# Side-chain substitutions in a minibinder against a DUF7793 protein

The target was a DUF7793 domain-containing protein from Flavobacteriaceae, possibly one domain of it: MPETVKSNNAIIFGRAKFQIANGILHCEFFNMEMYHSLRAERAQTYIEAIKTLCQGKPTPFIIDIRNAKGTYTIEAAKLFADSPDLKFIRIAEAYILNSTAMKLLIGAYKRIYEPTTPFILVNDLEQAITYCLEAKKMYDTDN

The starting design was an 81-residue minibinder: MEEEFEDLLDLLQNGDDDEAERKVDKFVDDALSQDKKEKKIYLKLIEKMIDYYDENKEEFEDDDDIRIFFSILEFLRDKLR

Modelled complex:
Amino acid sequence: MPETVKSNNAIIFGRAKFQIANGILHCEFFNMEMYHSLRAERAQTYIEAIKTLCQGKPTPFIIDIRNAKGTYTIEAAKLFADSPDLKFIRIAEAYILNSTAMKLLIGAYKRIYEPTTPFILVNDLEQAITYCLEAKKMYDTDN
Amino acid sequence: MEEEFEDLLDLLQNGDDDEAERKVDKFVDDALSQDKKEKKIYLKLIEKMIDYYDENKEEFEDDDDIRIFFSILEFLRDKLR
Repeated sequence: MPETVKSNNAIIFGRAKFQIANGILHCEFFNMEMYHSLRAERAQTYIEAIKTLCQGKPTPFIIDIRNAKGTYTIEAAKLFADSPDLKFIRIAEAYILNSTAMKLLIGAYKRIYEPTTPFILVNDLEQAITYCLEAKKMYDTDN
Repeated sequence: MEEEFEDLLDLLQNGDDDEAERKVDKFVDDALSQDKKEKKIYLKLIEKMIDYYDENKEEFEDDDDIRIFFSILEFLRDKLR
């Protein structure tokens, strides 16, 4: 079991934090080791935390990688792209990033694995929240 | 092809970030072409690039852009195989 701190609205791991607030799932990744790769078994653990926090509800995600230097394995990338557990929960993604390296990684991930979730790349939390609230509004209108 | 790789590495290390992003995106799109012969050519090039990186890691030790670019090459290798 990973070392975790749980509450009704947050689950914290050694290198990531997941928190539901105001109908948005906040995912912070803080892997500062530049050769570290997020592996599929850890990715699946994060997906279970996401399921727990979202309670099956369609939810926009904020993915904060401003403090992340690593990458993820091929299997982890495929899992995030194609996980059936996320298919109806993850309705939008706003990536907060501040480096060319992370822009390259996310861009290539989206081109190679083609996940269906709409997304945006932004520089700060306010922009991410704005996108997520609008995405949820549009989703509720269409469904 | 080998010249294009060297130019791309130089751009990632020393060049304009927006241009580097565009050229990496183009390289990825070209590698994902539907032509079976072209996929094999790109796969061989990608494998050579990865071998070069593995043999010369000390040259790229502190360059996040280069490290991520080679992670992208590993994704492409998997996709093209």

The site centered on a helical stretch of the target from Thr100 to Tyr113, with nonpolar Leu104, Leu105, Ala108 and Ile112 alongside charged Arg111. Beside it lay target Met34, Tyr35 and the segment from Lys69 to Lys78. The binder met this surface with helices 2 and 4.

All structures and changes in binding were computed, and none was confirmed by experiment. Each round was compared with the template, the best design up to that point.

## 1. Binder positions 32 and 53

Tryptophan in place of Leu32, with phenylalanine in place of Tyr53, was predicted to bind far worse. Leu32, on helix 2, had rested against target Arg111 and Ile112, while Tyr53, on helix 3, had no lasting contact with the target. The variant could not be placed reliably. The bulky indole may have fitted poorly, but either substitution could have been responsible.

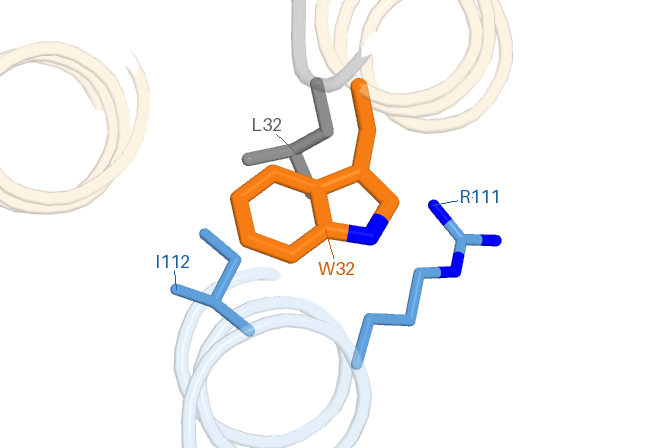
Tryptophan in place of binder Leu32 near target Arg111 and Ile112, with the old side chain gray, the new one orange and target residues blue. In every panel, a dashed line is a polar contact in that particular model; some don't hold up in repeat predictions, and the text doesn't count them.

## 2. Binder positions 68 and 76

With methionine in place of Ile68 and tyrosine in place of Leu76, predicted affinity fell sharply. On helix 4, Ile68 had nestled against target Ala101, Met102 and Leu105, and Leu76 against target Ile112. No dependable binding mode emerged, perhaps because these nonpolar contacts relied on shape as well as hydrophobicity.

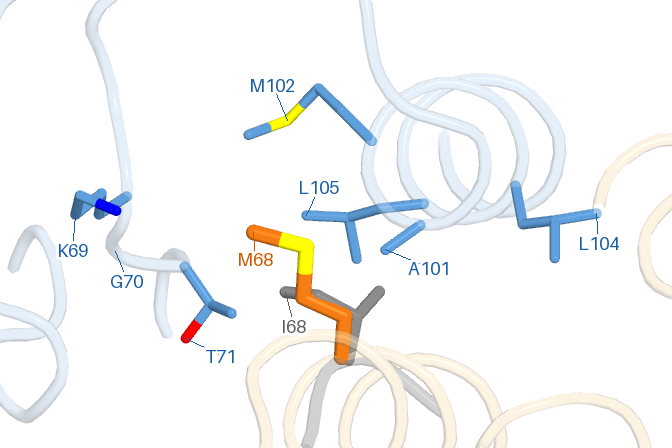
Methionine in place of binder Ile68 near target Ala101, Met102 and Leu105.

## 3. Binder positions 32 and 68

Phenylalanine in place of Leu32 and tyrosine in place of Ile68 came out far behind in the prediction. Tyr68 kept the isoleucine's partners, reached target Thr71 and hydrogen-bonded to the backbone of target Lys69. However, Phe32 touched Ile112 without reaching Arg111, and binder Asp25 lost its salt bridge to that target arginine. The rings may have gained contacts on helix 4 at the expense of helix 2.

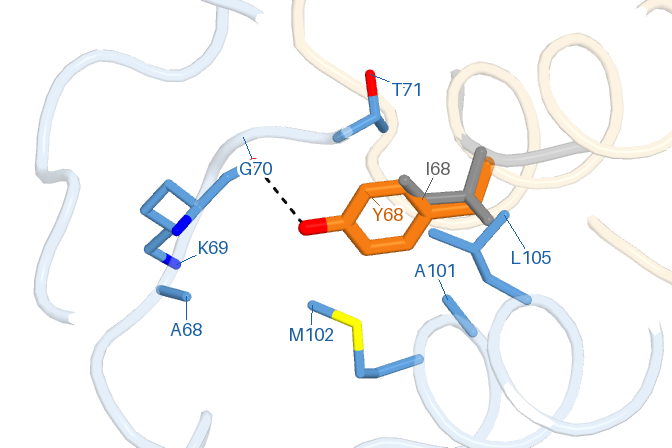
Tyrosine in place of binder Ile68 among target Lys69, Thr71, Ala101, Met102 and Leu105.

## 4. Binder position 76

Alanine in place of Leu76 was computed to be unfavorable. Its methyl group only grazed target Ile112, and binder Val28 lost contact with target Arg111 and Ile112. Despite gains elsewhere on helix 4, the shorter side chain probably left this nonpolar patch poorly covered.

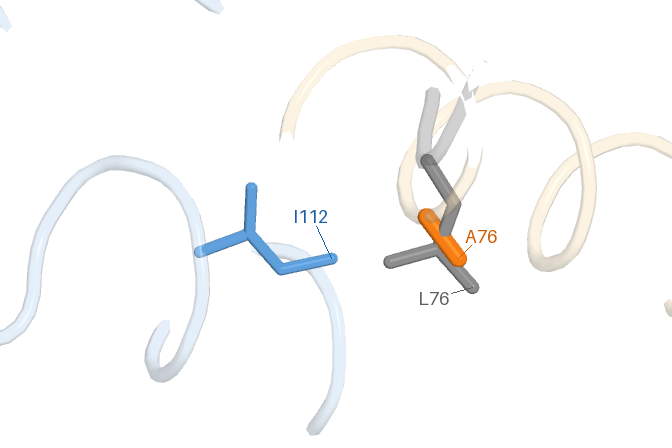
Alanine in place of binder Leu76 beside target Ile112.

## 5. Binder position 17

Leucine in place of Asp17 underperformed in silico. On helix 2, the aspartate had both touched target Thr100 and hydrogen-bonded to it. Leucine kept the contact but could not form the bond, suggesting that the threonine was better served by a polar partner.

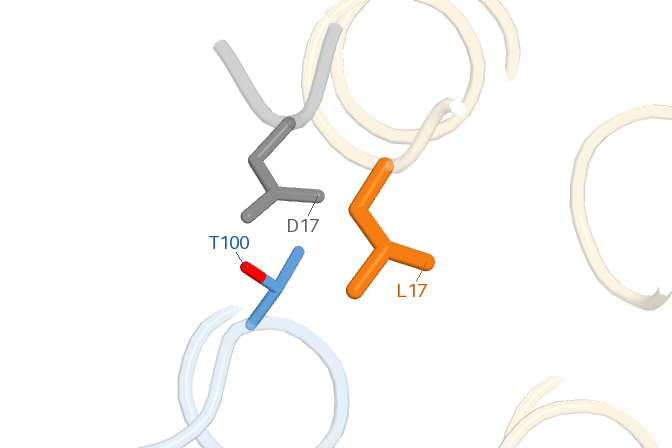
Leucine in place of binder Asp17 beside target Thr100.

## 6. Binder position 75

Tyrosine in place of Phe75 was predicted to bind much worse. The phenyl ring, on helix 4, had sat among target Tyr72, Ile74, Leu105 and Tyr113, whereas the variant's placement was uncertain. The only chemical addition was a hydroxyl, which may have been costly to bury in this largely nonpolar pocket without a hydrogen-bond partner.

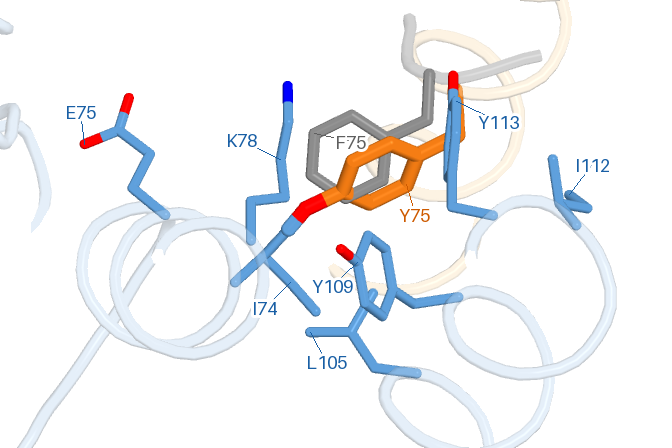
Tyrosine in place of binder Phe75 near target Ile74, Leu105, Tyr109 and Tyr113.

## 7. Binder position 25

Glutamate in place of Asp25 left predicted affinity about level, so the template stayed. Both acids lay against target Arg111 from helix 2 and formed a salt bridge with it. The flexible arginine apparently accommodated the extra methylene without benefiting from it.

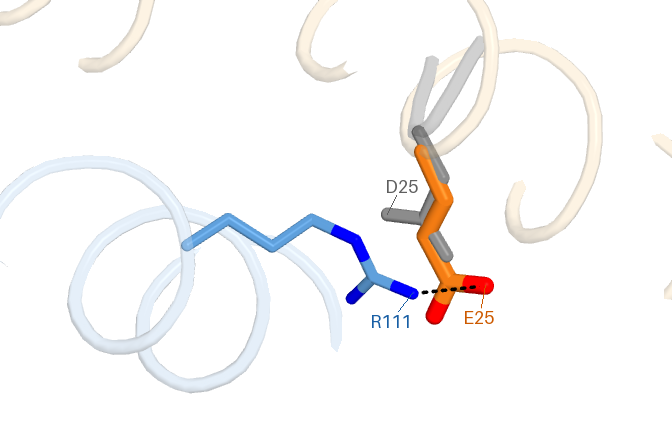
Glutamate in place of binder Asp25 beside target Arg111.

## 8. Binder positions 74 and 78

Phenylalanine in place of Glu74, with methionine in place of Asp78, was computed to be strongly unfavorable. On helix 4, Glu74 had only brushed target Ile74, while Asp78 had leaned on it and formed a salt bridge with target Lys78. The variant had no trustworthy placement. Removing the lysine's charge partner was a plausible cause, although the substitutions were not tested separately.

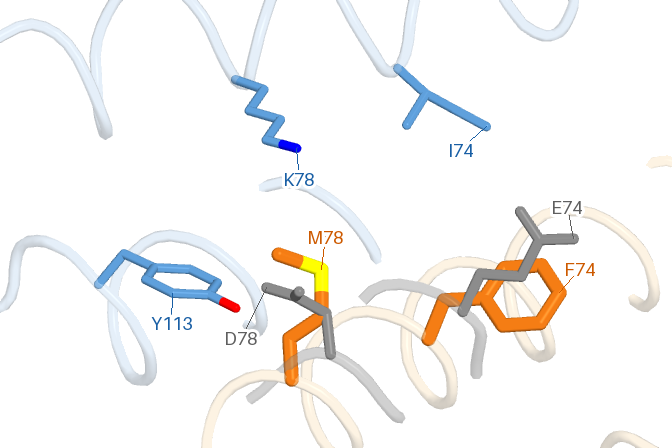
Phenylalanine in place of binder Glu74 and methionine in place of binder Asp78 near target Ile74, Lys78 and Tyr113.

## 9. Binder positions 29 and 76

Alanine in place of Asp29 and histidine in place of Leu76 underperformed by a wide margin in silico. The first removed an acid on helix 2 that had paired with target Arg111, and the second put a polar ring where leucine had covered target Ile112. Either could explain why the model found no convincing complex.

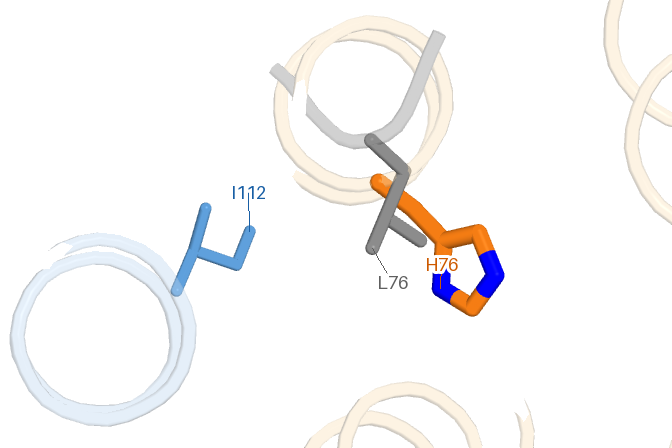
Histidine in place of binder Leu76 near target Ile112, with the variant laid onto the earlier design's pose.

## 10. Binder positions 21 and 68

Predicted affinity fell steeply with aspartate in place of Glu21 and lysine in place of Ile68. Glu21, on helix 2, had lain against target Leu104, which a shorter acid might struggle to reach. Lysine brought a charge to the position facing nonpolar target Ala101, Met102 and Leu105. With the binding mode unresolved, both explanations remained conjectures.

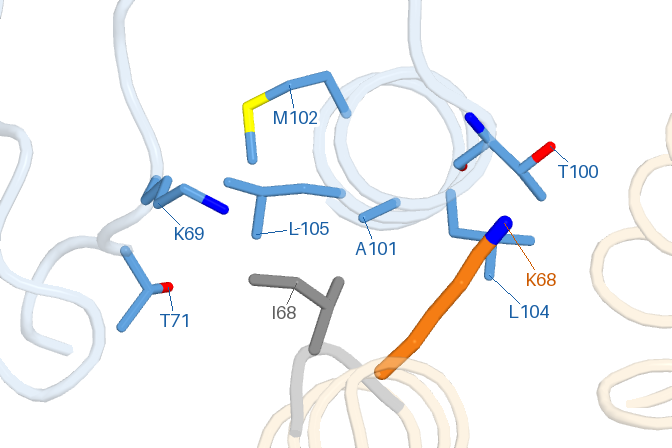
Lysine in place of binder Ile68 near target Ala101, Met102 and Leu105, with the variant laid onto the earlier design's pose.

## 11. Binder position 78

Threonine in place of Asp78 came out far behind in the prediction. It still touched target Ile74, but the salt bridge to target Lys78 disappeared, and binder Phe75 lost contact with target Leu105 and Tyr113. As with the earlier methionine, this suggested that an acid helped secure the end of helix 4.

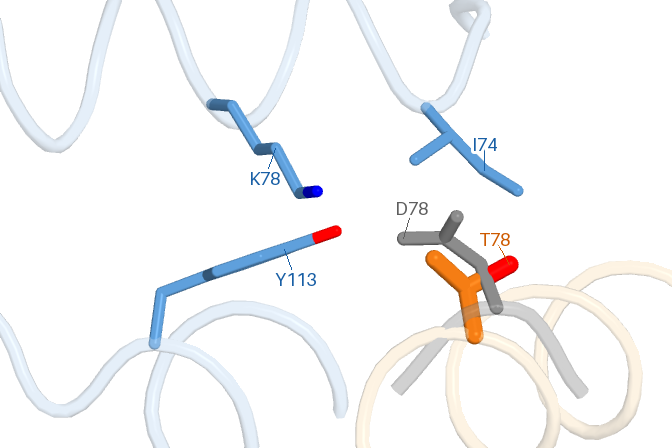
Threonine in place of binder Asp78 near target Ile74, Lys78 and Tyr113.

## 12. Binder position 75

Leucine in place of Phe75 was predicted to bind far worse. It gave up target Tyr72, Ile74, Leu105 and Tyr113 for Tyr109 and Ile112. Further along helix 4, binder Asp64 lost its salt bridge to target Lys69, and binder Asp65 its hydrogen bond to the target's Ala101 backbone. The short, branched side chain probably could not span the pocket, letting the helix shift.

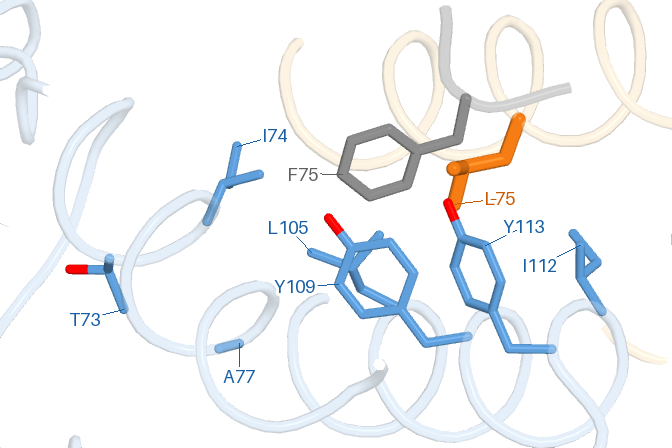
Leucine in place of binder Phe75 among target Ile74, Leu105, Tyr109, Ile112 and Tyr113.

## 13. Binder positions 61 and 72

Aspartate in place of Glu61, with arginine in place of Ile72, was computed to be highly unfavorable. Glu61, in a loop, had merely skimmed target Met34 and Tyr35, but Ile72, on helix 4, had sat against target Leu104 and Ala108. No reliable complex was obtained. A long, charged side chain on that nonpolar surface seemed the likelier cause.

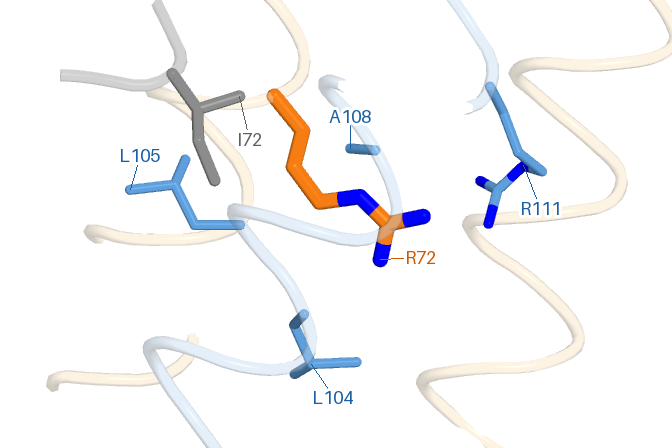
Arginine in place of binder Ile72 near target Leu104, Leu105, Ala108 and Arg111.

## 14. Binder position 72

Tyrosine in place of Ile72 also made predicted affinity fall sharply, and the binder's position was again uncertain. This time the substitution came alone. Like arginine, tyrosine is larger and more polar than isoleucine, so the space over target Leu104 and Ala108 appeared to suit a compact hydrophobic residue.

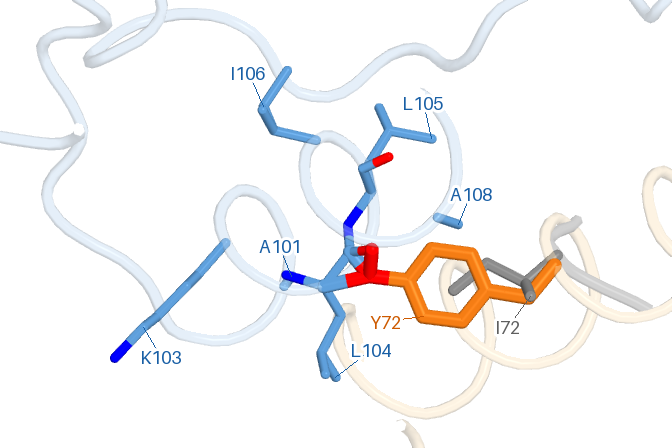
Tyrosine in place of binder Ile72 near target Leu104, Leu105 and Ala108.

## 15. Binder positions 61 and 75

Phenylalanine in place of Glu61 and methionine in place of Phe75 came out roughly even in the prediction and were not kept. Phe61 hardly reached target Tyr35. Met75 retained target Tyr72, Ile74 and Tyr113, exchanging Leu105 for Ala108 and Tyr109. Its longer, flexible chain may have spanned the pocket where leucine could not, though a contribution from Phe61 could not be excluded.

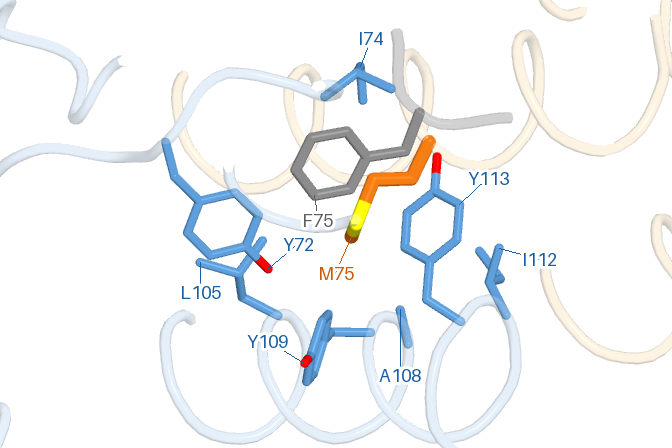
Methionine in place of binder Phe75 among target Tyr72, Ile74, Ala108, Tyr109 and Tyr113.

## 16. Binder position 25

Tyrosine in place of Asp25 outperformed the template in silico and was carried forward. It surrendered the salt bridge but still touched target Arg111, lay across target Leu104 and Gly107, and hydrogen-bonded to the backbone of target Lys103. Glycine's lack of a side chain probably left room for the ring, which covered surface that neither acid had reached.

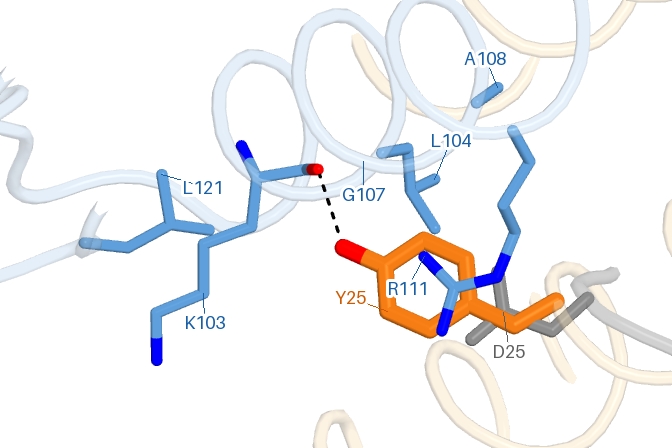
Tyrosine in place of binder Asp25 along target Lys103, Leu104, Gly107 and Arg111.

## 17. Binder position 71

With glutamine in place of Ser71, predicted affinity rose, and the variant became the template. The serine, on helix 4, had hydrogen-bonded to target Thr71 in the starting design but scarcely met it once Tyr25 was present. Glutamine restored the bond and the close contact, probably through its longer reach. Binder Phe75 meanwhile regained target Leu105 and lost target Tyr72.

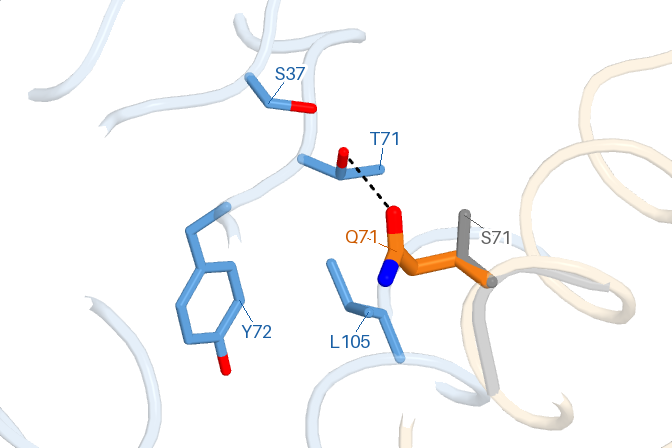
Glutamine in place of binder Ser71 near target Ser37, Thr71, Tyr72 and Leu105.

## 18. Binder position 63

Asparagine in place of Asp63 was computed to be about neutral and was not retained. Neither side chain made persistent contact with the target from this loop, so the charge apparently mattered little.

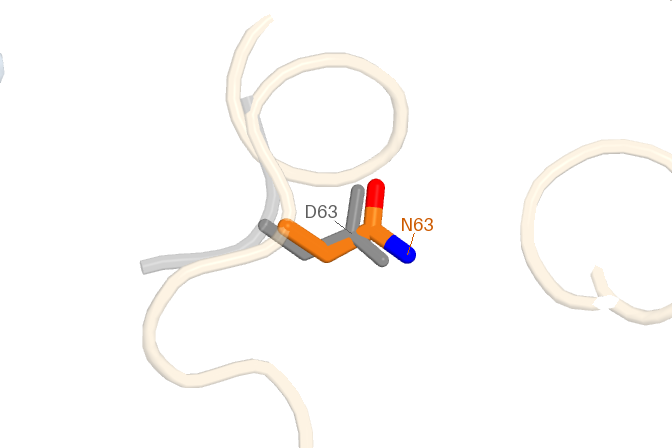
Asparagine in place of binder Asp63, with no target residue close enough to be drawn.

## 19. Binder positions 20 and 75

Lysine in place of Ala20, with tryptophan in place of Phe75, was predicted to bind better, and both were kept. On helix 2, Lys20 reached target Thr100, where alanine had made no steady contact. Trp75 preserved the template's contacts with target Ile74, Ala77, Leu105, Ile112 and Tyr113, added Tyr72 and Tyr109, and hydrogen-bonded to the Tyr72 backbone. The indole plausibly filled the pocket while finding a partner for its polar group, as tyrosine may have failed to do. Neither substitution was tested alone, so the gain belonged to the pair.

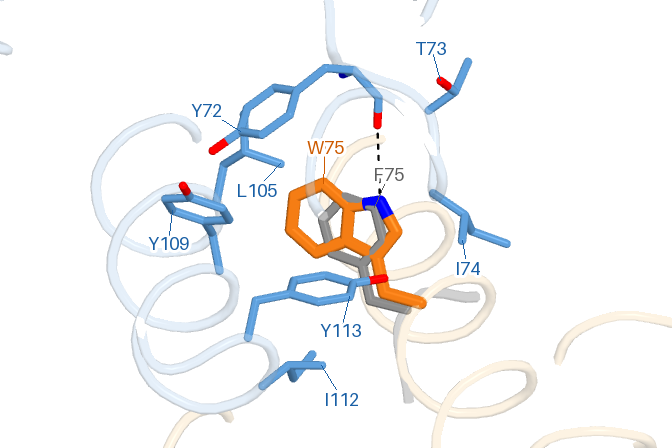
Tryptophan in place of binder Phe75 among target Tyr72, Ile74, Leu105, Tyr109, Ile112 and Tyr113.

## The resulting design

The best design overall carried Lys20, Tyr25, Gln71 and Trp75, and was predicted to bind far better than the starting design, with a confidently modelled interface.

Its sequence was: MEEEFEDLLDLLQNGDDDEKERKVYKFVDDALSQDKKEKKIYLKLIEKMIDYYDENKEEFEDDDDIRIFFQILEWLRDKLR

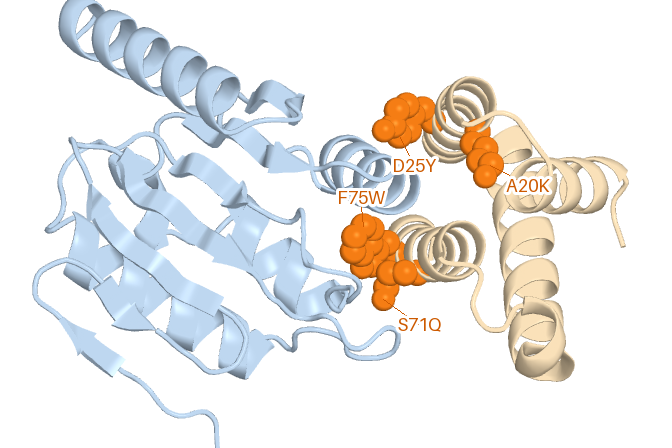
The final complex, with the target pale blue, the binder pale orange and side chains that differ from the start as orange spheres.

## What this target wants from a binder

The predictions favored a nonpolar core on helix 4, with binder Ile68 against target Ala101, Met102 and Leu105, Ile72 over target Leu104 and Ala108, and Leu76 on target Ile112. Tyrosine at 72 and alanine at 76 were disfavored on their own. Replacements of binder Ile68, and aromatic rings in place of Leu32, fared poorly too, but were only tried in pairs.

Binder position 75 called for a long or broad, mostly nonpolar side chain in the pocket lined by target Tyr72, Ile74, Leu105 and Tyr113. Tryptophan, together with Lys20, was favored, while leucine and tyrosine were choices to avoid. On helix 2, the predictions preferred tyrosine at 25, lying over target Gly107 and bonding to the target backbone.

Around this core, they favored polar partners long enough to reach the target: binder Asp17 for target Thr100, Gln71 for target Thr71 and Asp78 for target Lys78. Binder Asp29 and Asp64 also remained, paired with target Arg111 and Lys69. In the predictions, giving up a polar interaction paid off only at position 25, where the replacement supplied both broader packing and a hydrogen bond of its own.